Mutating a minibinder against carbon monoxide dehydrogenase

Target, a bacterial carbon monoxide dehydrogenase or possibly one domain of it: MKIEGAHDIPAPRQKVWEAFLDPERLRQAIPGCEKLEALGNDEFRAVMKIGVAAIKGTFEGKVRLADQKAPDSYRLAVEGSGGPGFVRGDTMITLSDIEGGGTRVAYNADVQVGGLIAGVGQRMLGGVSKMMADQFFGRMSQLLQGQG

Starting design, a 93-residue minibinder: MAEKIKEELKELYEYMAETMRKLAEENGAEEELKEELKKAKASKQLHDELWDYIMKTKSGGERENELFSLMYSFGFQMAELLGMLKQAIKEKQ

Here is the predicted structure of the unmutated complex.
């Protein structure tokens, strides 16, 4: 499944680049992310909260940054597994300057959902992937504005 | 965002119910369907109640994260129930 879009962040490209590589800012921006632990070599363990109130679980995945060309572009490789299936994604992220100031972040992702949950996973991502991206970039923009 | 997650819970449920019905019809598994569909409906009702609870008791970023966690929970439960139906059909054959 291919997912693409672009978002404008009112901050200089270098600051946007630094924020996108900061684990704590990423953890705060990723919807439902409970933990994002650095493993070294541009790898992270992500823990996603699943459930609410007395029904709680977690989903774990690995995130790897690759092909970094600071402050212009990088690839984000994601994989996770649990229960009856898996998720794998490869995203190209590109930063560019906006006429008048700010940074445009463009993304192009190829996402696979497999195993017994493939149909459910693809249906869910197809329905909400744009909203998740909008929330991530909105939170990241807010975090950068709060840093002054 | 909250209303979009509520709508997605409905859309995912309807997708799953239709998928389960088709699978059962293709395999003559009407009795197995009834059990799994009953669980799916109960799960949908619970998640609707949890949506209301979150909207009444939480705010800001905590609310947003709990709404996403609710959506993930429902997605996993629907996937599990579909898997159980597929397994029941396989064992019947």
């Amino acid at each position: 499944m291919k997912i693409e879009g672009a978002h404008d962040i009112p901050a200089p490209r270098q600051k946007v680049w630094e924020a996108f590589l900061d684990p704590e800012r990423l953890r705060q921006a990723i919807p439902g992310c409970e933990k994002l632990e650095a493993l070294g070599n541009d790898e992270f363990r992500a823990v996603m909260k699943i459930g609410v109130a007395a029904i709680k679980g977690t989903f774990e995945g690995k995130v790897r940054l690759a092909d970094q060309k600071a402050p212009d572009s990088y690839r984000l490789a994601v994989e996770g597994s649990g229960g009856p299936g898996f998720v794998r994604g490869d995203t190209m992220i590109t930063l560019s300057d906006i006429e008048g100031g700010g940074t445009r972040v463009a993304y192009n992702a190829d996402v696979q959902v497999g195993g017994l949950i493939a149909g459910v996973g693809q249906r869910m991502l197809g329905g909400v992937s744009k909203m998740m991206a909008d929330q991530f970039f909105g939170r990241m923009s807010q975090l950068l504005q709060g840093q002054g | 965002m909250a209303e979009k997650i509520k709508e997605e819970l409905k859309e995912l449920y309807e997708y799953m119910a239709e998928t389960m019905r088709k699978l059962a019809e293709e395999n003559g598994a009407e009795e197995e369907l009834k059990e799994e569909l009953k669980k799916a409906k109960a799960s949908k009702q619970l998640h609707d109640e949890l949506w209301d609870y979150i909207m009444k008791t939480k705010s800001g970023g905590e609310r947003e994260n709990e709404l996403f966690s609710l959506m993930y929970s429902f997605g996993f439960q629907m996937a599990e129930l579909l898997g159980m139906l597929k397994q029941a059909i396989k064992e019947k054959q």

The target site had a largely hydrophobic helical side, including Val120, Met124, Val128 and Met131, with the polar Gln135 and Arg139 at one end. A strand and loop from Met48 to Ile55 formed the other side. The binder's first helix lay against the helical side, its second met the loop, and its third reached both. Every statement about binding here rests on computed structures and outcomes, not on experiments.

The first candidate was E8D+L50M+K86R. The binder's Glu8 had formed a salt bridge with target Arg123, Leu50 had rested on target Val52, and Lys86 had grazed target Leu116. Predicted affinity decreased sharply, and no reliable binding position emerged. The shorter aspartate may have fallen short of Arg123, though any of the mutations could have been responsible.

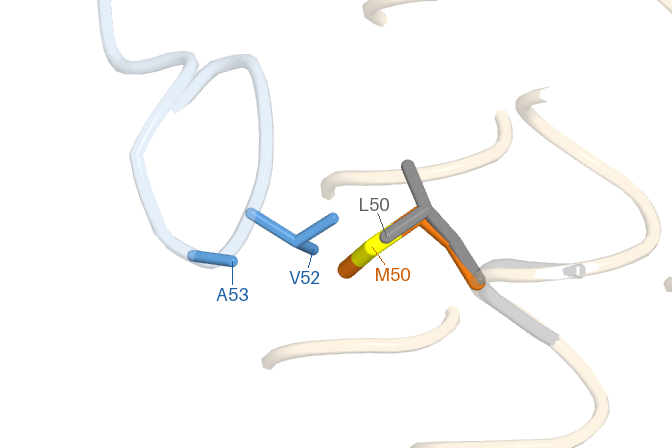
L50M is overlaid on the earlier design's pose near target Val52 and Ala53, with the old side chain gray, the new one orange and target residues blue. Here and below, any dashes link polar atoms that lie close in one sampled model; the text goes by what most predictions agree on, which may be fewer bonds.

E66D+S69M+L70Y altered the third helix. Glu66 had touched target Val52, as had Leu70 faintly, while Ser69 had hydrogen-bonded to the backbone of target Lys49 and Gly51. By the model, this candidate was far less likely to bind than the start. Its placement was uncertain, but methionine lacks serine's hydroxyl and may have been too large so close to the target's backbone.

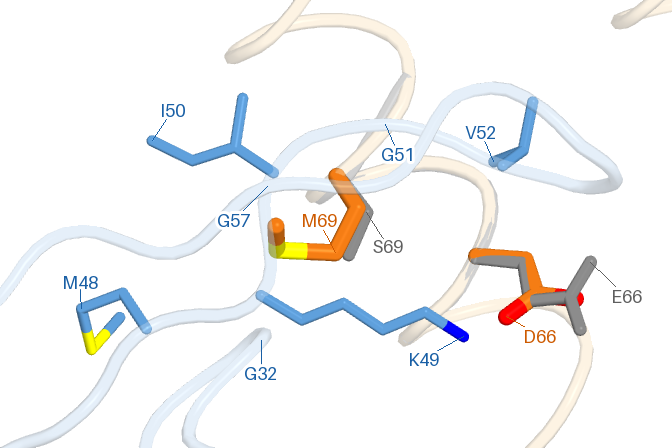
S69M and E66D are overlaid on the earlier design's pose beside target Lys49, Gly51 and Val52.

In I5M+L50Q+G75V, Ile5 had leaned on target Met131, Leu50 had met target Val52, and Gly75 had only brushed target Val120 and Met124. The candidate was a far better predicted binder and became the current lead. Met5 and Gln50 kept the old partners, with Gln50 adding a hydrogen bond to the backbone of target Ala53. Val75 lightly touched target Val120, Leu125 and Val128, while Glu8 lost its salt bridge. The new hydrogen bond may have helped, as may replacing a flexible glycine with a nonpolar side chain, but neither was tested alone.

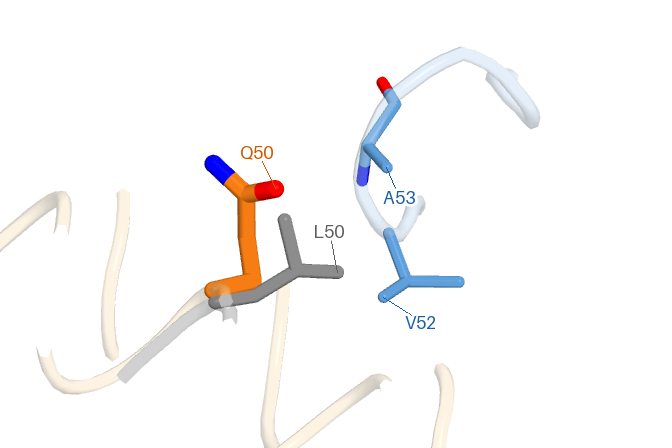
L50Q is shown with target Val52 and Ala53.

Next came M5Y+F68W+L70H. Met5 had contacted target Met131, Leu70 had contacted target Val52, and Phe68 had nestled among target Pro31, Met131, Met132 and Gln135. A large decrease in predicted affinity followed, with no dependable model of the complex. One plausible cause is that tryptophan overfilled a space suited to phenylalanine.

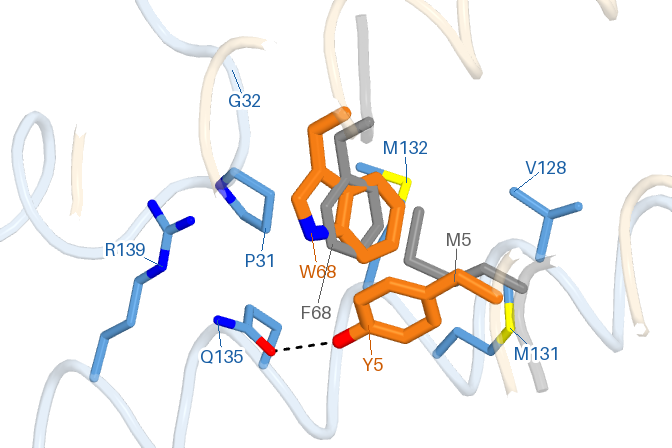
F68W and M5Y are shown with target Pro31, Met131, Met132 and Gln135.

L12W enlarged a first-helix leucine that had lain against target Met124. It was a poorer predicted binder than the current lead. Trp12 reached both Val120 and Met124 of the target, but several second-helix contacts with the target loop disappeared as others formed. The bulky ring may have shifted how the whole binder sat.

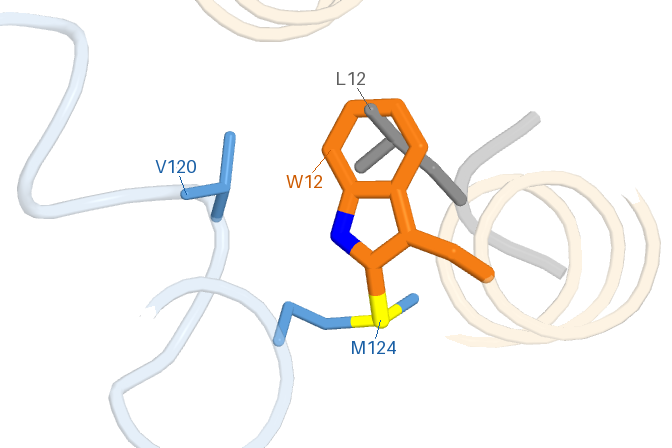
L12W is shown with target Val120 and Met124.

E64R reversed the charge of a third-helix glutamate that had made a hydrogen bond to target Gln135 and a salt bridge to target Arg139. This mutation alone made the design far less likely to bind, by the model. The binder could not be placed with confidence, probably because attraction to Arg139 had turned into repulsion.

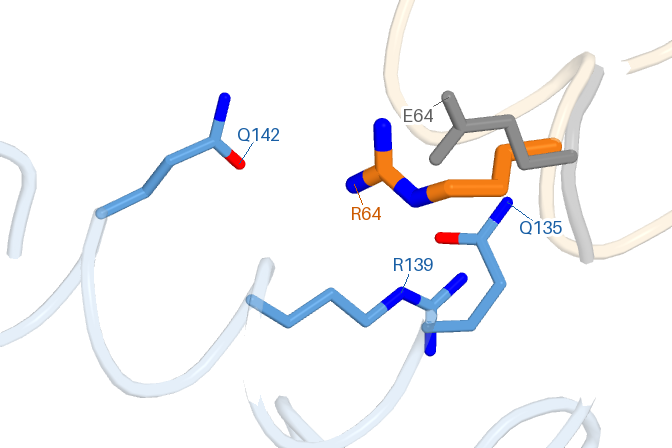
E64R appears beside target Gln135, Arg139 and Gln142.

M16G+F76H replaced Met16, which had covered target Val120, and Phe76, which had sat among target Ile50, Phe59, Pro84 and Ile117. Predicted affinity decreased. Neither new residue kept a consistent contact with the target. Glycine has no side chain and histidine is smaller and more polar than phenylalanine, so lost hydrophobic packing was the likely cost.

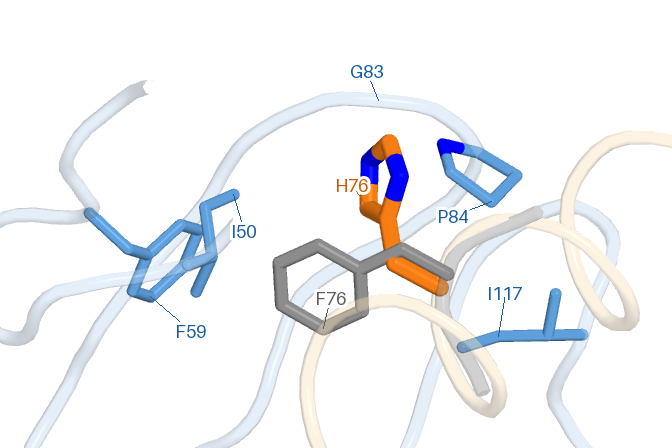
F76H is shown with target Ile50, Phe59, Pro84 and Ile117.

S69Y+M71I+A79L lay entirely in the third helix. Ser69 had bonded to the target's backbone, Met71 had touched target Val128 and Met131, and Ala79 had fitted against target Pro84 and Leu116. The result was a much poorer predicted binder, without a trustworthy bound structure. Larger side chains at 69 and 79 may have held the helix away from the target.

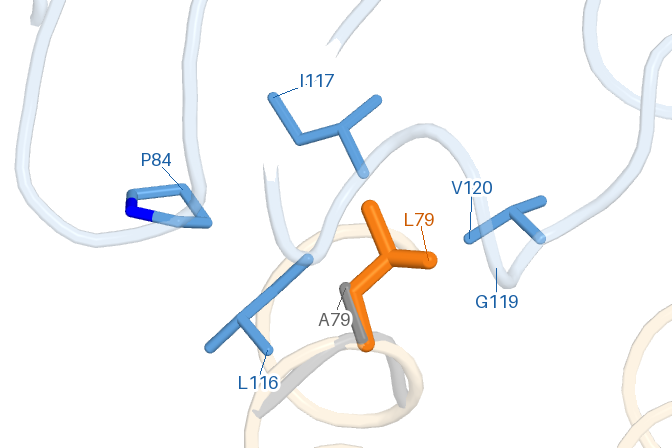
A79L is overlaid on the earlier design's pose near target Pro84, Leu116, Ile117 and Val120.

Q50L+G61V restored the starting leucine at 50, where glutamine had contacted target Val52 and bonded to Ala53, and replaced a glycine just within reach of target Arg139. Predicted affinity increased, making this the current lead. Leu50 lay against target Val52 and Ile55, and the binder's Leu46 and His47 moved from Val52 to Ile55. Val61 still only grazed Arg139. Nonpolar packing may suit this loop more than the hydrogen bond did, although Val61 could also have contributed.

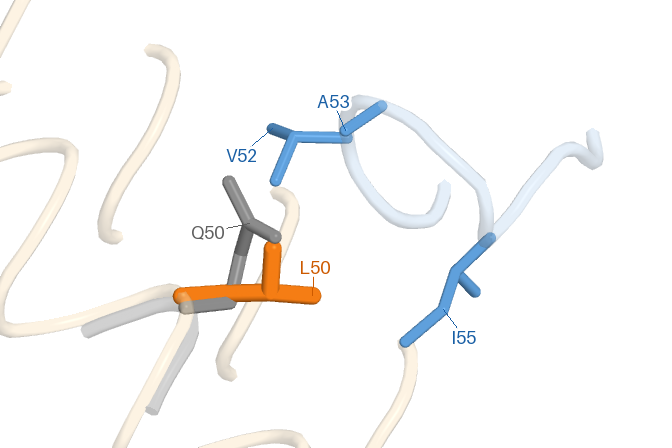
Q50L is shown with target Val52, Ala53 and Ile55.

E8R+E66W+A79R changed binder residues that had touched target Met131, Val52 and Leu116, respectively. The model rated this candidate much less likely to bind and found no convincing position for it. Two long, charged arginines facing hydrophobic surface could explain that, as could the bulk of tryptophan.

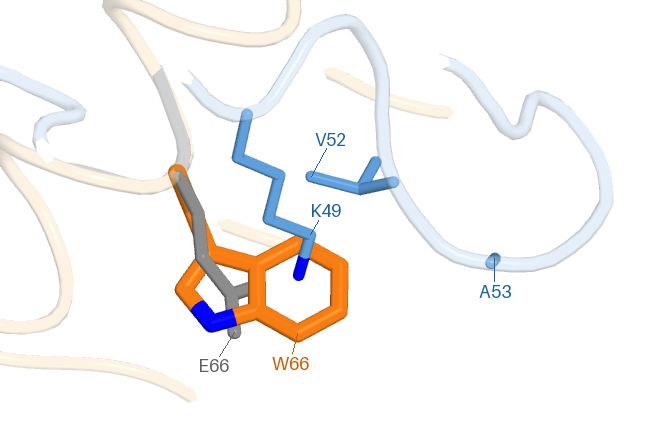
E66W is overlaid on the earlier design's pose by target Lys49, Val52 and Ala53.

M5I returned Met5, which had rested on target Met131, to the starting isoleucine. This was a better predicted binder and took over as the current lead. Ile5 made only slight contact with Met131, while the binder's Glu8 regained target Val128. The contacts do not clearly explain the gain.

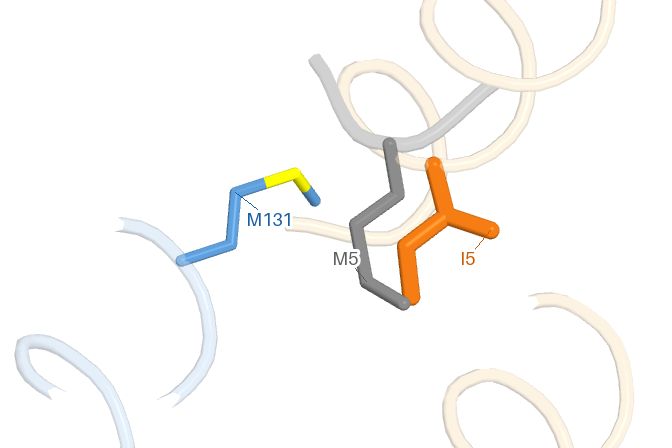
M5I appears next to target Met131.

E66L exchanged the glutamate lying against target Val52 for leucine. Relative to the current lead, predicted affinity decreased. Leu66 scarcely reached target Lys49 and Val52, and the backbone hydrogen bond between binder Ser69 and target Gly51 was lost. A negative charge near Lys49 may have helped hold this stretch in place.

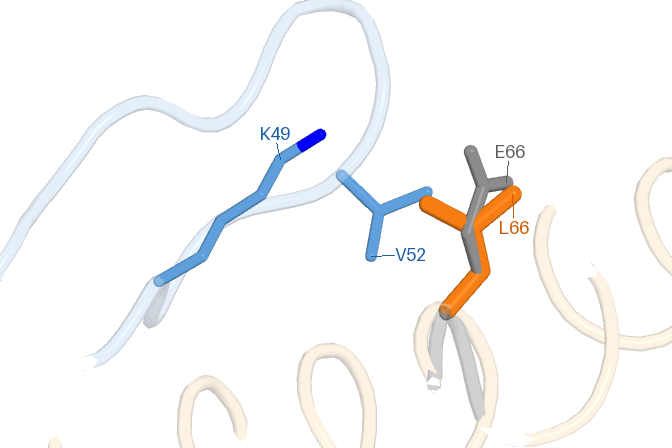
E66L is shown with target Lys49 and Val52.

In Y15I+E66W+M71Y, Tyr15 had met target Met124, Glu66 had met target Val52, and Met71 had spanned target Val128 and Met131. This candidate was a far poorer predicted binder, and its arrangement on the target was unresolved. Large rings at 66 and 71 may have crowded the interface, though losing Tyr15 could also have mattered.

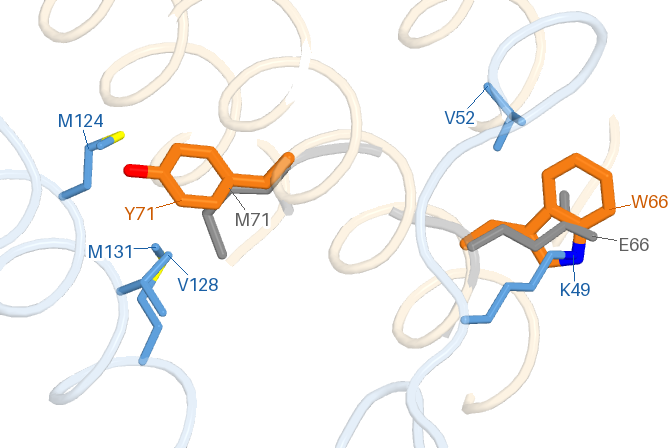
M71Y and E66W are shown with target Lys49, Val52, Val128 and Met131.

E8F+H47Y+I54V changed Glu8, which had lain on target Val128 and Met131, along with His47 and Ile54, which had touched target Ile55 and Val52. By the model, the candidate was more likely to bind, and it became the current lead. Phe8 covered target Met124, Val128 and Met131, while Tyr47 and Val54 kept their predecessors' partners. Trading a charge for an aromatic ring on a hydrophobic patch is an appealing explanation, but the mutations were only tested together.

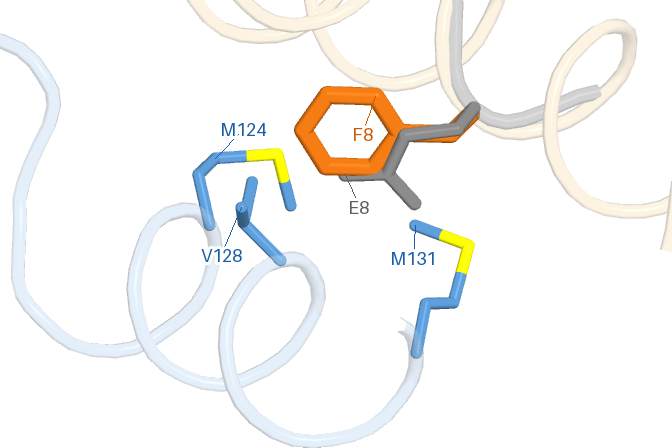
E8F is shown with target Met124, Val128 and Met131.

Y15E+F68E put glutamates in place of Tyr15, which had contacted target Met124, and Phe68, which had sat among target Pro31, Met131, Met132 and Gln135. Predicted affinity decreased greatly. Glu15 formed a salt bridge with target Arg123 and Glu68 formed one with target Arg139, but position 68 lost the proline and both methionines. The new charge pairs apparently could not repay the lost hydrophobic contact.

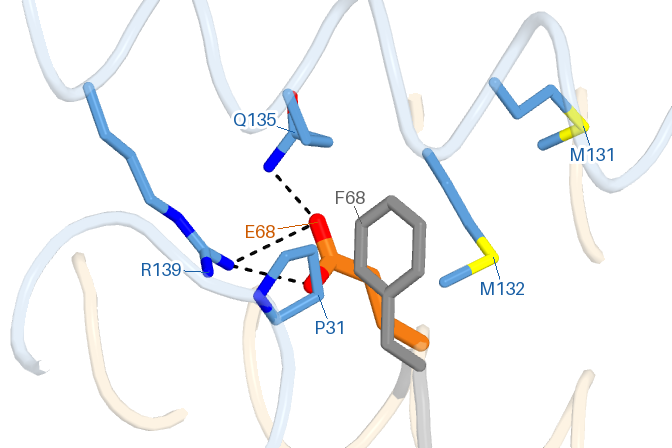
F68E is shown with target Pro31, Met131, Met132, Gln135 and Arg139.

The best design overall was the E8F+H47Y+I54V candidate, which also carried G61V and G75V. It was a far better predicted binder than the start, with a confidently modelled interface.

Final sequence: MAEKIKEFLKELYEYMAETMRKLAEENGAEEELKEELKKAKASKQLYDELWDYVMKTKSGVERENELFSLMYSFVFQMAELLGMLKQAIKEKQ

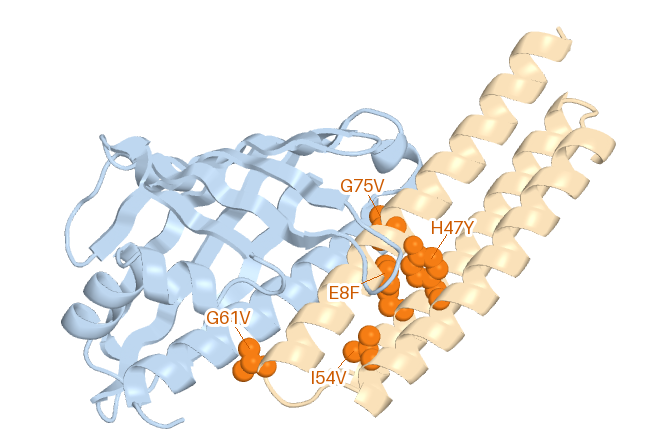
The whole final complex is shown with the target pale blue, the binder pale orange and side chains that differ from the start as orange spheres.

Against this target, the predictions favor a third helix that carries the interface on aromatic side chains: Phe68 against target Pro31, Met131 and Met132, Tyr72 (never varied) against target Met48 and Ile50, and Phe76 against target Ile50, Phe59 and Ile117. Around them they favor well-matched polar residues, with Glu64 paired to target Arg139, Glu66 paired to target Lys49, and a small Ser69 bonding to the target's backbone.

On the flanks, the preferred designs were largely hydrophobic. The binder's Phe8, Leu12, Tyr15, Met16, Met71 and Val75 covered the target's helical side, with isoleucine preferred over methionine at 5, while Tyr47, Leu50 and Val54 covered target Val52 and Ile55. The predictions argue against a positive charge at 64, leucine at 66 and tryptophan at 12. Less directly, because those mutations came in groups, they also discourage polar replacements for Phe68 or Phe76 and extra bulk at 66, 68, 69, 71 and 79.